Q: A leucine juts from a helix of the target, an HPr family phosphocarrier protein from Bacillaceae, and a 77-residue minibinder gathers around it. How does the starting design meet this site?

Target sequence: MEIQKSFCVREGNFNVQNILELIQLNSSFDCEVYVKKLDKLINAKSILGTMNLFIYLRSGEEFTMILNGEDAEYAEKQITKFFEKHMSVTSTLFMG

Starting binder: SLSEKEKEALAKYVRRMIRWLERLLKEGLISEEVYERAKSILEIMAEVVGEEFFKEAEALVESGDPKKFYEHFFGVQ

Predicted complex (target, then binder):
């Protein structure tokens, strides 16, 4: 099962600890977890790629999470909750 | 936590990866801005993250494959 969900950064300047916690969360799922931004796919379980992406994201920037695996629905809910509670990132729900 | 030998190894792994970034910059494959941002990430990973980064750093350097390093760091098309 593949799920794609788009997000928008409301307040940038993410700290290293929150990004590490995101990576730890992503790594706890059996499904593959990718971030797509522009024309690039980054493995969101990877520390280097994920840190490089998120540390430099700014307010108003958008990205897509791509989840592929049997626990993808559970993962999507947990990642969305983490973004909203800890990183000031919200889903973008209009069709796109 | 990392042992003293592991900390020394991590420092060597990071220096190797920075040399790969320098080559990418000299070959015109990344801009100076991209180079400086990536170098800063490697330094943060070594100094602040350490233990959690060690296995990823070791795997990338021991592969000896700068393309695998590039794709891991900057993503794939």
């Amino acid at each position: 099962m593949e799920i794609q969900k788009s997000f928008c950064v409301r307040e940038g300047n993410f700290n290293v600890q929150n990004i590490l916690e995101l990576i730890q969360l992503n790594s706890s799922f059996d499904c593959e977890v990718y971030v797509k931004k522009l024309d690039k796919l980054i493995n969101a379980k990877s520390i280097l790629g994920t840190m490089n992406l998120f540390i430099y994201l700014r307010s108003g920037e958008e990205f897509t999470m791509i989840l592929n695996g049997e626990d993808a629905e559970y993962a999507e809910k947990q990642i969305t909750k983490f973004f909203e509670k800890h990183m000031s990132v919200t889903s973008t729900l209009f069709m796109g | 936590s990392l042992s003293e030998k592991e900390k020394e190894a991590l420092a060597k792994y990071v220096r190797r990866m920075i040399r790969w970034l320098e080559r990418l910059l000299k070959e015109g494959l990344i801009s100076e801005e991209v180079y400086e941002r990536a170098k800063s990430i490697l330094e943060i990973m070594a100094e602040v993250v350490g233990e959690e980064f060690f296995k990823e750093a070791e795997a990338l350097v021991e592969s000896g494959d700068p393309k695998k390093f590039y794709e891991h760091f900057f993503g794939v098309q």

A: All structures and binding outcomes here are computational estimates, and none has been measured. That leucine is the target's L48, surrounded by binder L42, F53, H72 and F73. Binder E56 hydrogen-bonds to target S46 and the backbone of I47 and L48. The binder's second helix crosses target V16, M51, N52, I55 and Y56, and its tail makes a backbone hydrogen bond from V76 to target L41.

Q: Would R37→H/I41→T/E47→D/H72→T in the binder likely compromise its hold on the target?

A: Unlikely; the predicted hold tightens. T41 gives up isoleucine's contacts with target I55 and Y56 but hydrogen-bonds to N52 and Y56, so a small hydroxyl side chain may suit this partly polar patch. T72 loses the bond to target S46 while staying against L48. H37 keeps arginine's contacts, and position 47 has no steady partner either way. Binder M45 also gains target I47 and L48, while L42 loses L48. No single change can take the credit, and all four carry forward as the current lead.

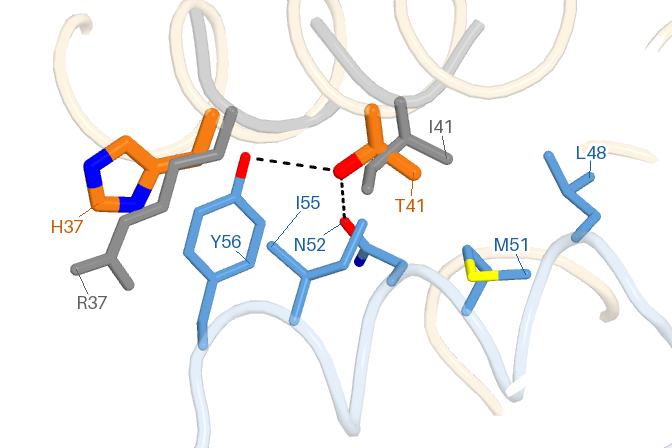
I41→T and R37→H near target M51, N52 and Y56, with old side chains gray, new ones orange and target residues blue. Throughout, dashed lines are the polar contacts of just the one model drawn; only those that persist from model to model count as bonds in the text.

Q: If G75→H were the only difference from the current lead, would binding remain the same?

A: No, it is predicted to fall sharply. The glycine only skims target K40, L41 and I42, and histidine adds no firm contact. Farther away, binder E52 shifts from target L20 to I47, and E56 rests less closely on S46. The tail may need glycine's small size or backbone freedom.

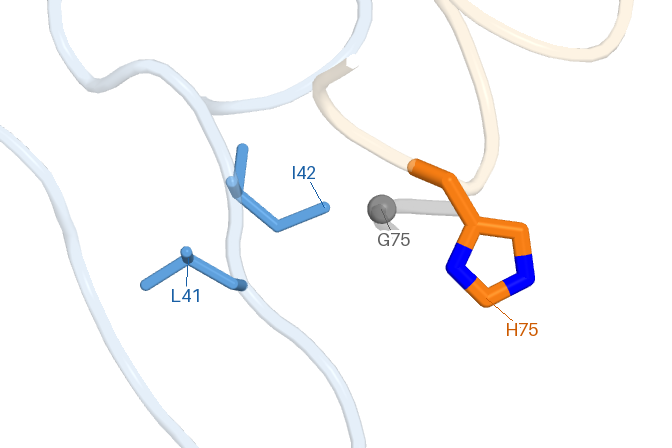
G75→H beside target L41 and I42.

Q: Does L60→F cost us anything in binding?

A: Yes, the prediction is weaker binding. Leucine hardly reaches target L48, whereas phenylalanine lies against it. The added contact does not explain the loss, though the ring might crowd an already well-filled space.

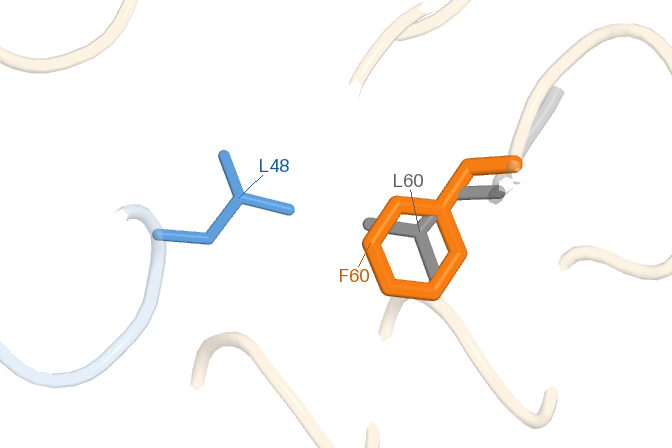
L60→F beside target L48.

Q: Does M45→L reduce the binder's affinity?

A: No, predicted affinity increases. Leucine touches the same target residues as methionine, I47, L48 and M51, and binder T41 even loses its hydrogen bond to Y56. The contacts alone do not account for the gain; perhaps a branched, less flexible side chain fits this hydrophobic patch more snugly. The design with L45 becomes the current lead.

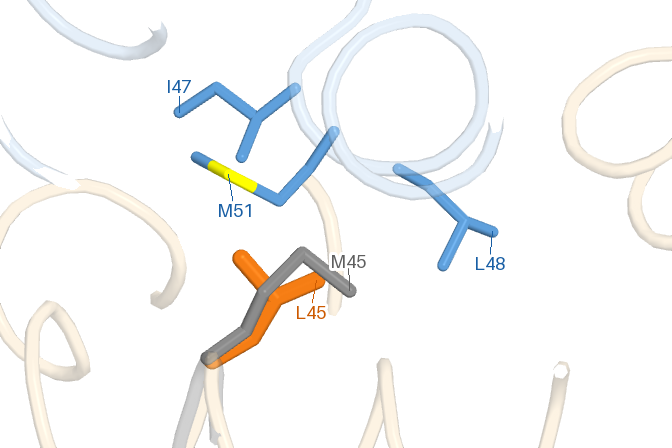
M45→L among target I47, L48 and M51.

Q: Is H37→R expected to increase affinity?

A: No; essentially no change is expected. Both residues lie against target Y56 and hydrogen-bond to it through the backbone, which needs no particular side chain. This suggests that position 37 contributed little to the first design's gain. The current lead keeps H37.

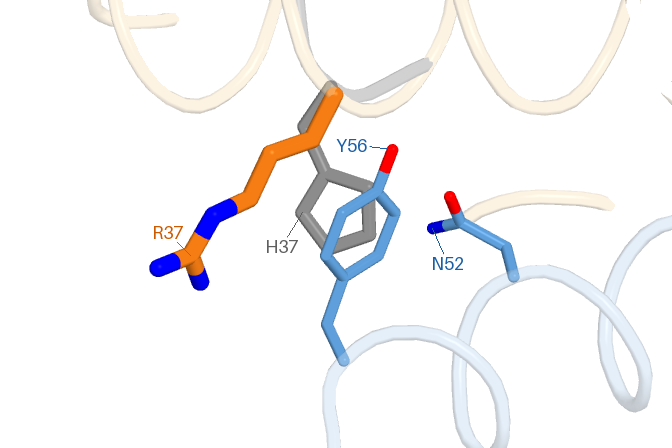
H37→R near target N52 and Y56.

Q: Could L42→F/F53→L/E56→D/F73→L boost binding?

A: No, predicted binding is greatly reduced, and the model cannot place the binder reliably. In the current lead, all four positions touch target L48. The changes redistribute bulk around that leucine and shorten the acid that reaches its backbone. Either could be damaging, but their effects cannot be separated.

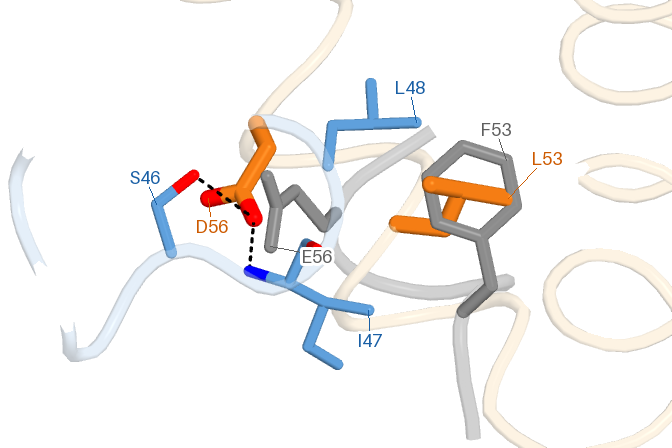
E56→D and F53→L near target S46, I47 and L48.

Q: Would L45→F/V49→F/V76→T/Q77→F be likely to loosen the binder's hold?

A: Yes, the modelled hold is far weaker. F49 adds target V16 to valine's contact with L20, F77 adds D39 to glutamine's contact with K40, and T76 keeps the backbone bond. Binder T41 also regains its bond to Y56. However, positions 45 and 53 both lose target I47, and T41 loses M51. The new rings may gain at the edges while unsettling the centre.

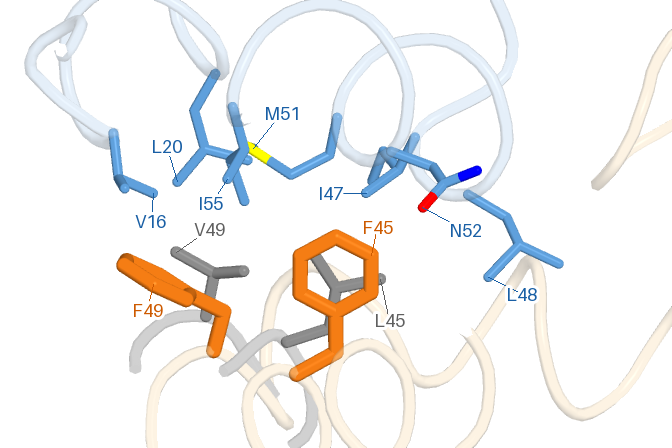
L45→F and V49→F near target V16, L20, I47, L48 and M51.

Q: With H37→R/E52→F/K55→E/T72→V as the only differences, would binding remain the same?

A: Yes, it is predicted to stay about level. R37 keeps histidine's contacts with target Y56, F52 replaces glutamate against L20, and V72 replaces the similarly shaped threonine against L48. Position 55 has no lasting target contact with either charge. These positions seem tolerant, although opposing effects could cancel. The current lead stands.

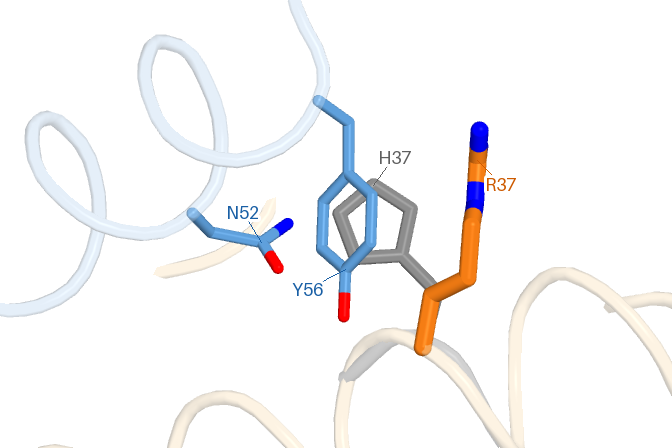
H37→R alongside target N52 and Y56.

Q: Is there any cost in binding from E56→N?

A: Yes, a large predicted loss. Glutamate hydrogen-bonds to target S46 and the backbone of I47 and L48, while asparagine merely brushes I47. Binder E52 also leaves L20. Backbone NH groups at the start of a helix are good partners for a carboxylate, and the shorter, neutral amide probably lacks both the reach and the charge for them.

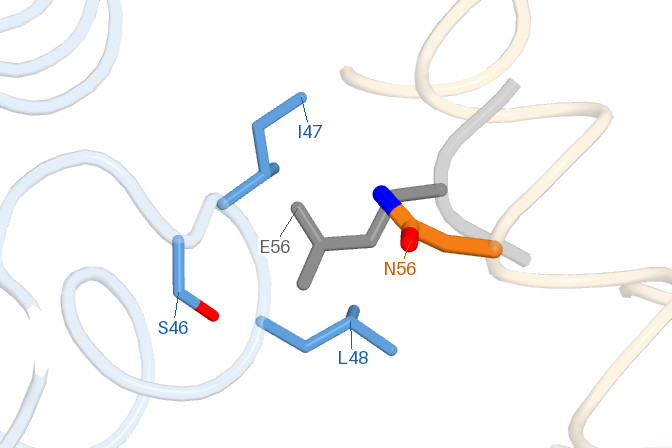
E56→N beside target S46, I47 and L48.

Q: Does H37→N/T41→E/T72→H/F73→E lower affinity?

A: Yes, predicted affinity drops steeply, and no dependable arrangement of the complex emerges. In the current lead, H37 meets target Y56, T41 fits against M51 and N52, T72 touches L48, and F73 covers L48 and N52. Histidine at 72 was present from the start, so suspicion falls more on the glutamates, whose charges would be costly to bury.

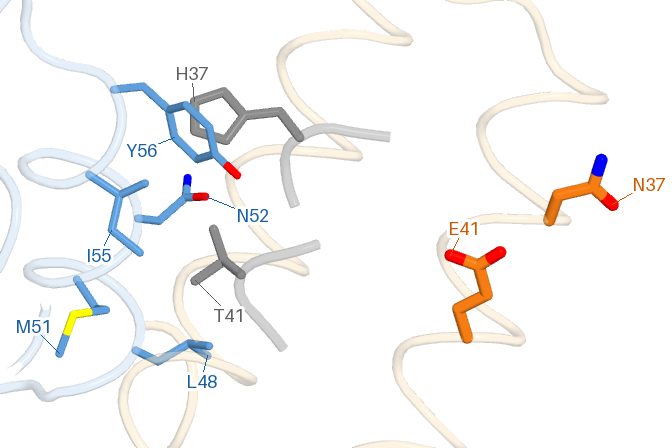
T41→E and H37→N overlaid on the current lead's pose, near target M51, N52 and Y56.

Q: Should we expect T41→D/F53→Y/L60→R/Q77→I to increase affinity?

A: No; a large decrease is expected, with the binder's position left uncertain. T41 normally hydrogen-bonds to target N52, F53 covers I47 and L48, L60 sits at the fringe of L48, and Q77 touches K40. Bringing two charges and a hydroxyl toward the hydrophobic centre is a plausible cause, though no change is isolated.

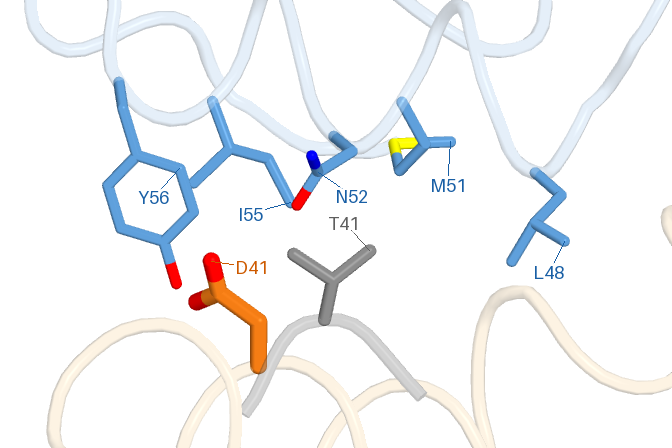
T41→D overlaid on the current lead's pose, near target M51, N52 and Y56.

Q: Might L42→V/F53→N/E56→R/Y70→F strengthen binding?

A: No, binding is expected to weaken greatly, and the prediction settles on no trustworthy complex. V42 and N53 offer target L48 less hydrophobic surface than leucine and phenylalanine do. Arginine at 56 cannot accept the backbone hydrogen bonds that glutamate does. Y70 has no steady target contact to lose. Several of these changes could share the blame.

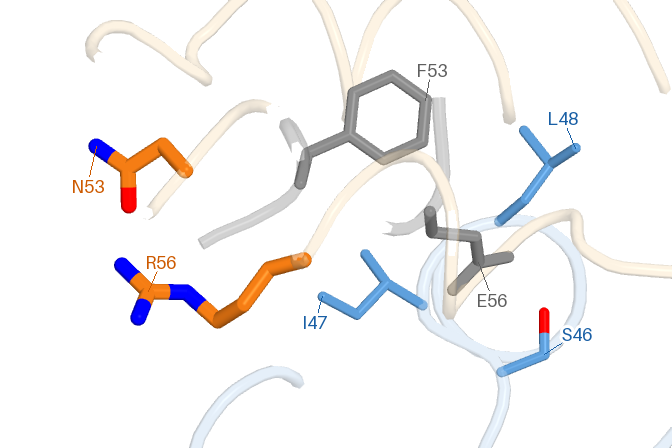
E56→R and F53→N overlaid on the current lead's pose, near target S46, I47 and L48.

Q: Would F69→Y likely compromise the hold?

A: Yes, the computed hold is far weaker, and the binder has no well-defined placement. F69 rests against target L48, and tyrosine adds only a hydroxyl. That group may find neither room nor a hydrogen-bond partner in such nonpolar surroundings.

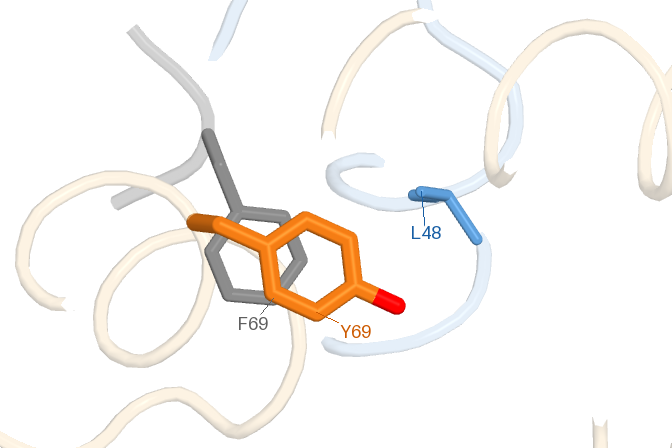
F69→Y beside target L48.

Q: If only I44→L/E52→A/F53→H/F73→E differed from the current lead, would binding be unchanged?

A: No, it is predicted to decrease greatly, without a reliable bound structure. In the current lead, I44 touches target V16 and E52 touches L20, while F53 and F73 both enclose L48. Making both phenylalanines polar is the likeliest problem, but the other two changes cannot be cleared.

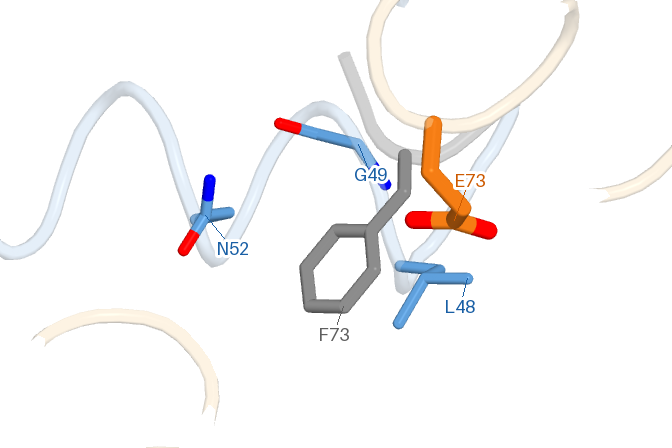
F73→E overlaid on the current lead's pose, near target L48, G49 and N52.

Q: Do we give up any binding with G75→N?

A: Yes, a great deal in the prediction. Glycine lies lightly by target L41 and I42, whereas asparagine grazes N43, and binder V76 loses its backbone bond to L41. Since histidine also fares badly here, the tail probably depends on glycine's compactness or flexibility.

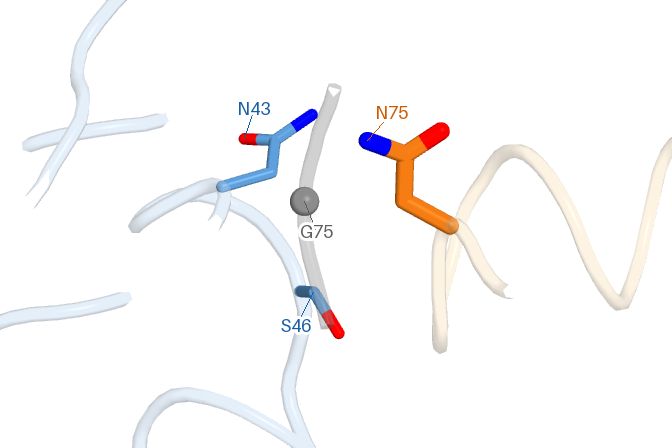
G75→N near target N43 and S46, with the old binder overlaid on the new pose.

Q: Does F74→V reduce affinity?

A: Yes, modelled affinity falls sharply, and how the binder sits becomes unclear. F74 makes only glancing contact with target K40, I42 and N52, which hardly explains so large a loss. Its ring may support the binder's own fold or position the tail, and valine is both smaller and less suited to a helix.

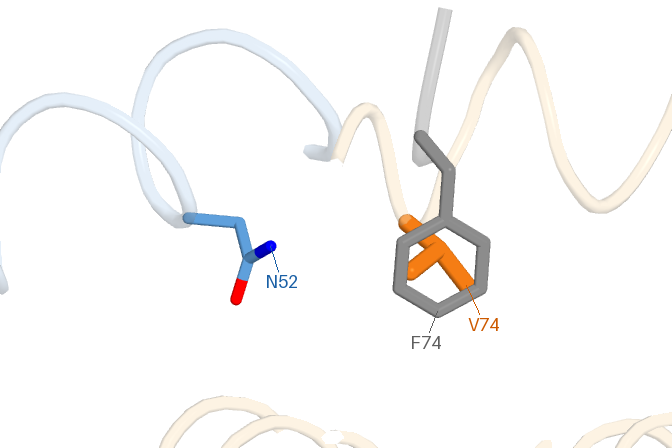
F74→V overlaid on the current lead's pose, near target N52.

Q: Is an increase in affinity expected from L45→M/E52→D/F74→Y/Q77→M?

A: No; a large decrease is expected, although most contacts persist. M45 still meets target I47, L48 and M51, Y74 keeps phenylalanine's light contacts, and M77 stays against K40. The shorter D52 trades glutamate's contact with L20 for faint ones with L20, Q24 and I47. Restoring methionine at 45 undoes an earlier gain, but the contacts leave the size of this drop unexplained.

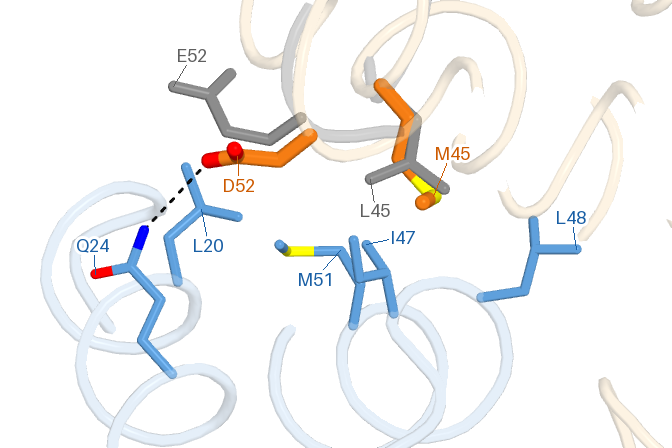
L45→M and E52→D near target L20, Q24, I47, L48 and M51.

Q: Could V76→M boost binding?

A: No, it is predicted to reduce binding by a wide margin. V76 pairs its backbone with target L41, on a strand, while M76 loses that bond and scarcely reaches L41. Valine branches next to the backbone, which favors an extended shape. Threonine shares that branching and kept the bond, albeit in a design that fared badly overall.

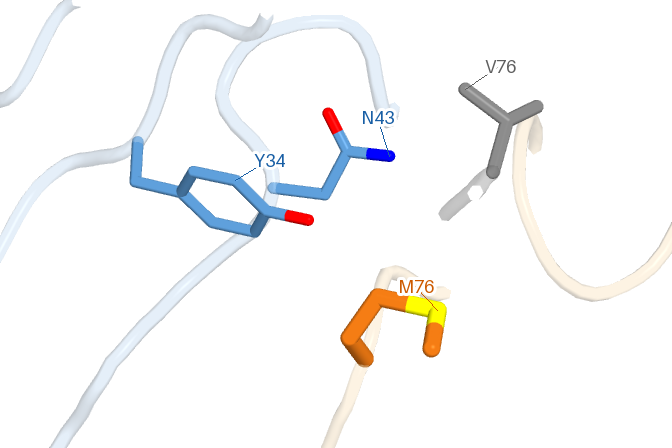
V76→M near target Y34 and N43, with the old binder overlaid on the new pose.

Q: Is L45→H/V49→H/F74→D/Q77→D likely to weaken the hold?

A: Yes, the predicted hold is much weaker, and no convincing bound arrangement remains. The histidines replace nonpolar side chains that cover target I47, L48, M51 and L20. D74 removes a ring that already proved sensitive on its own, and D77 replaces the glutamine beside target K40. Lost hydrophobic surface is a reasonable explanation for the group.

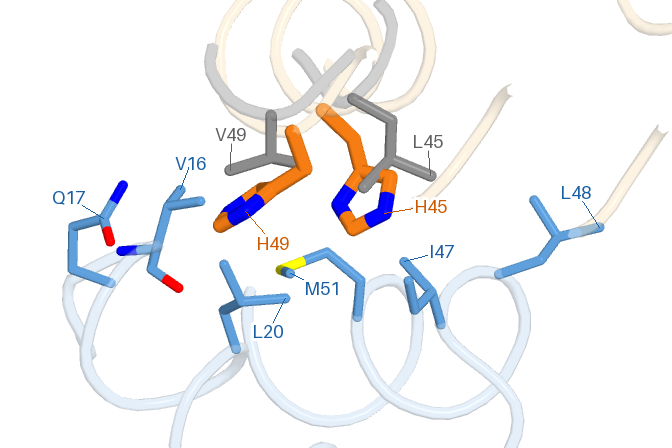
L45→H and V49→H overlaid on the current lead's pose, near target V16, L20, I47, L48 and M51.

Q: Which design comes out best overall?

A: The one carrying R37→H/I41→T/M45→L/E47→D/H72→T. It is predicted to bind better than the start, and its interface is modelled with confidence.

Final binder: SLSEKEKEALAKYVRRMIRWLERLLKEGLISEEVYEHAKSTLEILADVVGEEFFKEAEALVESGDPKKFYETFFGVQ

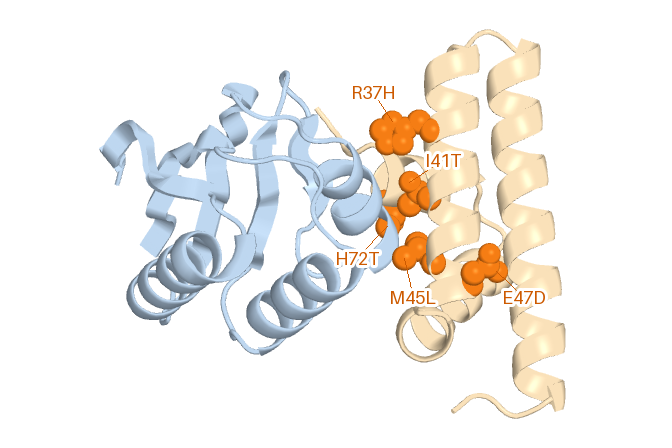
The final complex, with the target pale blue, the binder pale orange and side chains that differ from the start as orange spheres.

Q: What does this target want from a binder?

A: The predictions favor a close-fitting nonpolar pocket around target L48, built from binder L42, L45, F53, F69 and F73. Leucine is preferred to methionine at 45 and phenylalanine to tyrosine at 69, while the evidence for the other three comes only from grouped changes. Next to that pocket they favor glutamate at 56, reaching target S46 and the backbone of I47 and L48.

Threonine at 41 plausibly suits target N52, and binder I44 and V49 cover target V16 and L20. Leading into the tail, the predictions favor F74, G75 and a valine at 76 that pairs with the target's strand at L41. Binder positions 37, 52, 55 and 72 appear to allow some variation.

The predictions disfavor charged or polar groups in the pocket lining, a shorter or neutral replacement for E56, and added bulk at 60 or 75. Extra contact does not by itself improve predicted binding, and residues that hardly touch the target can still matter greatly.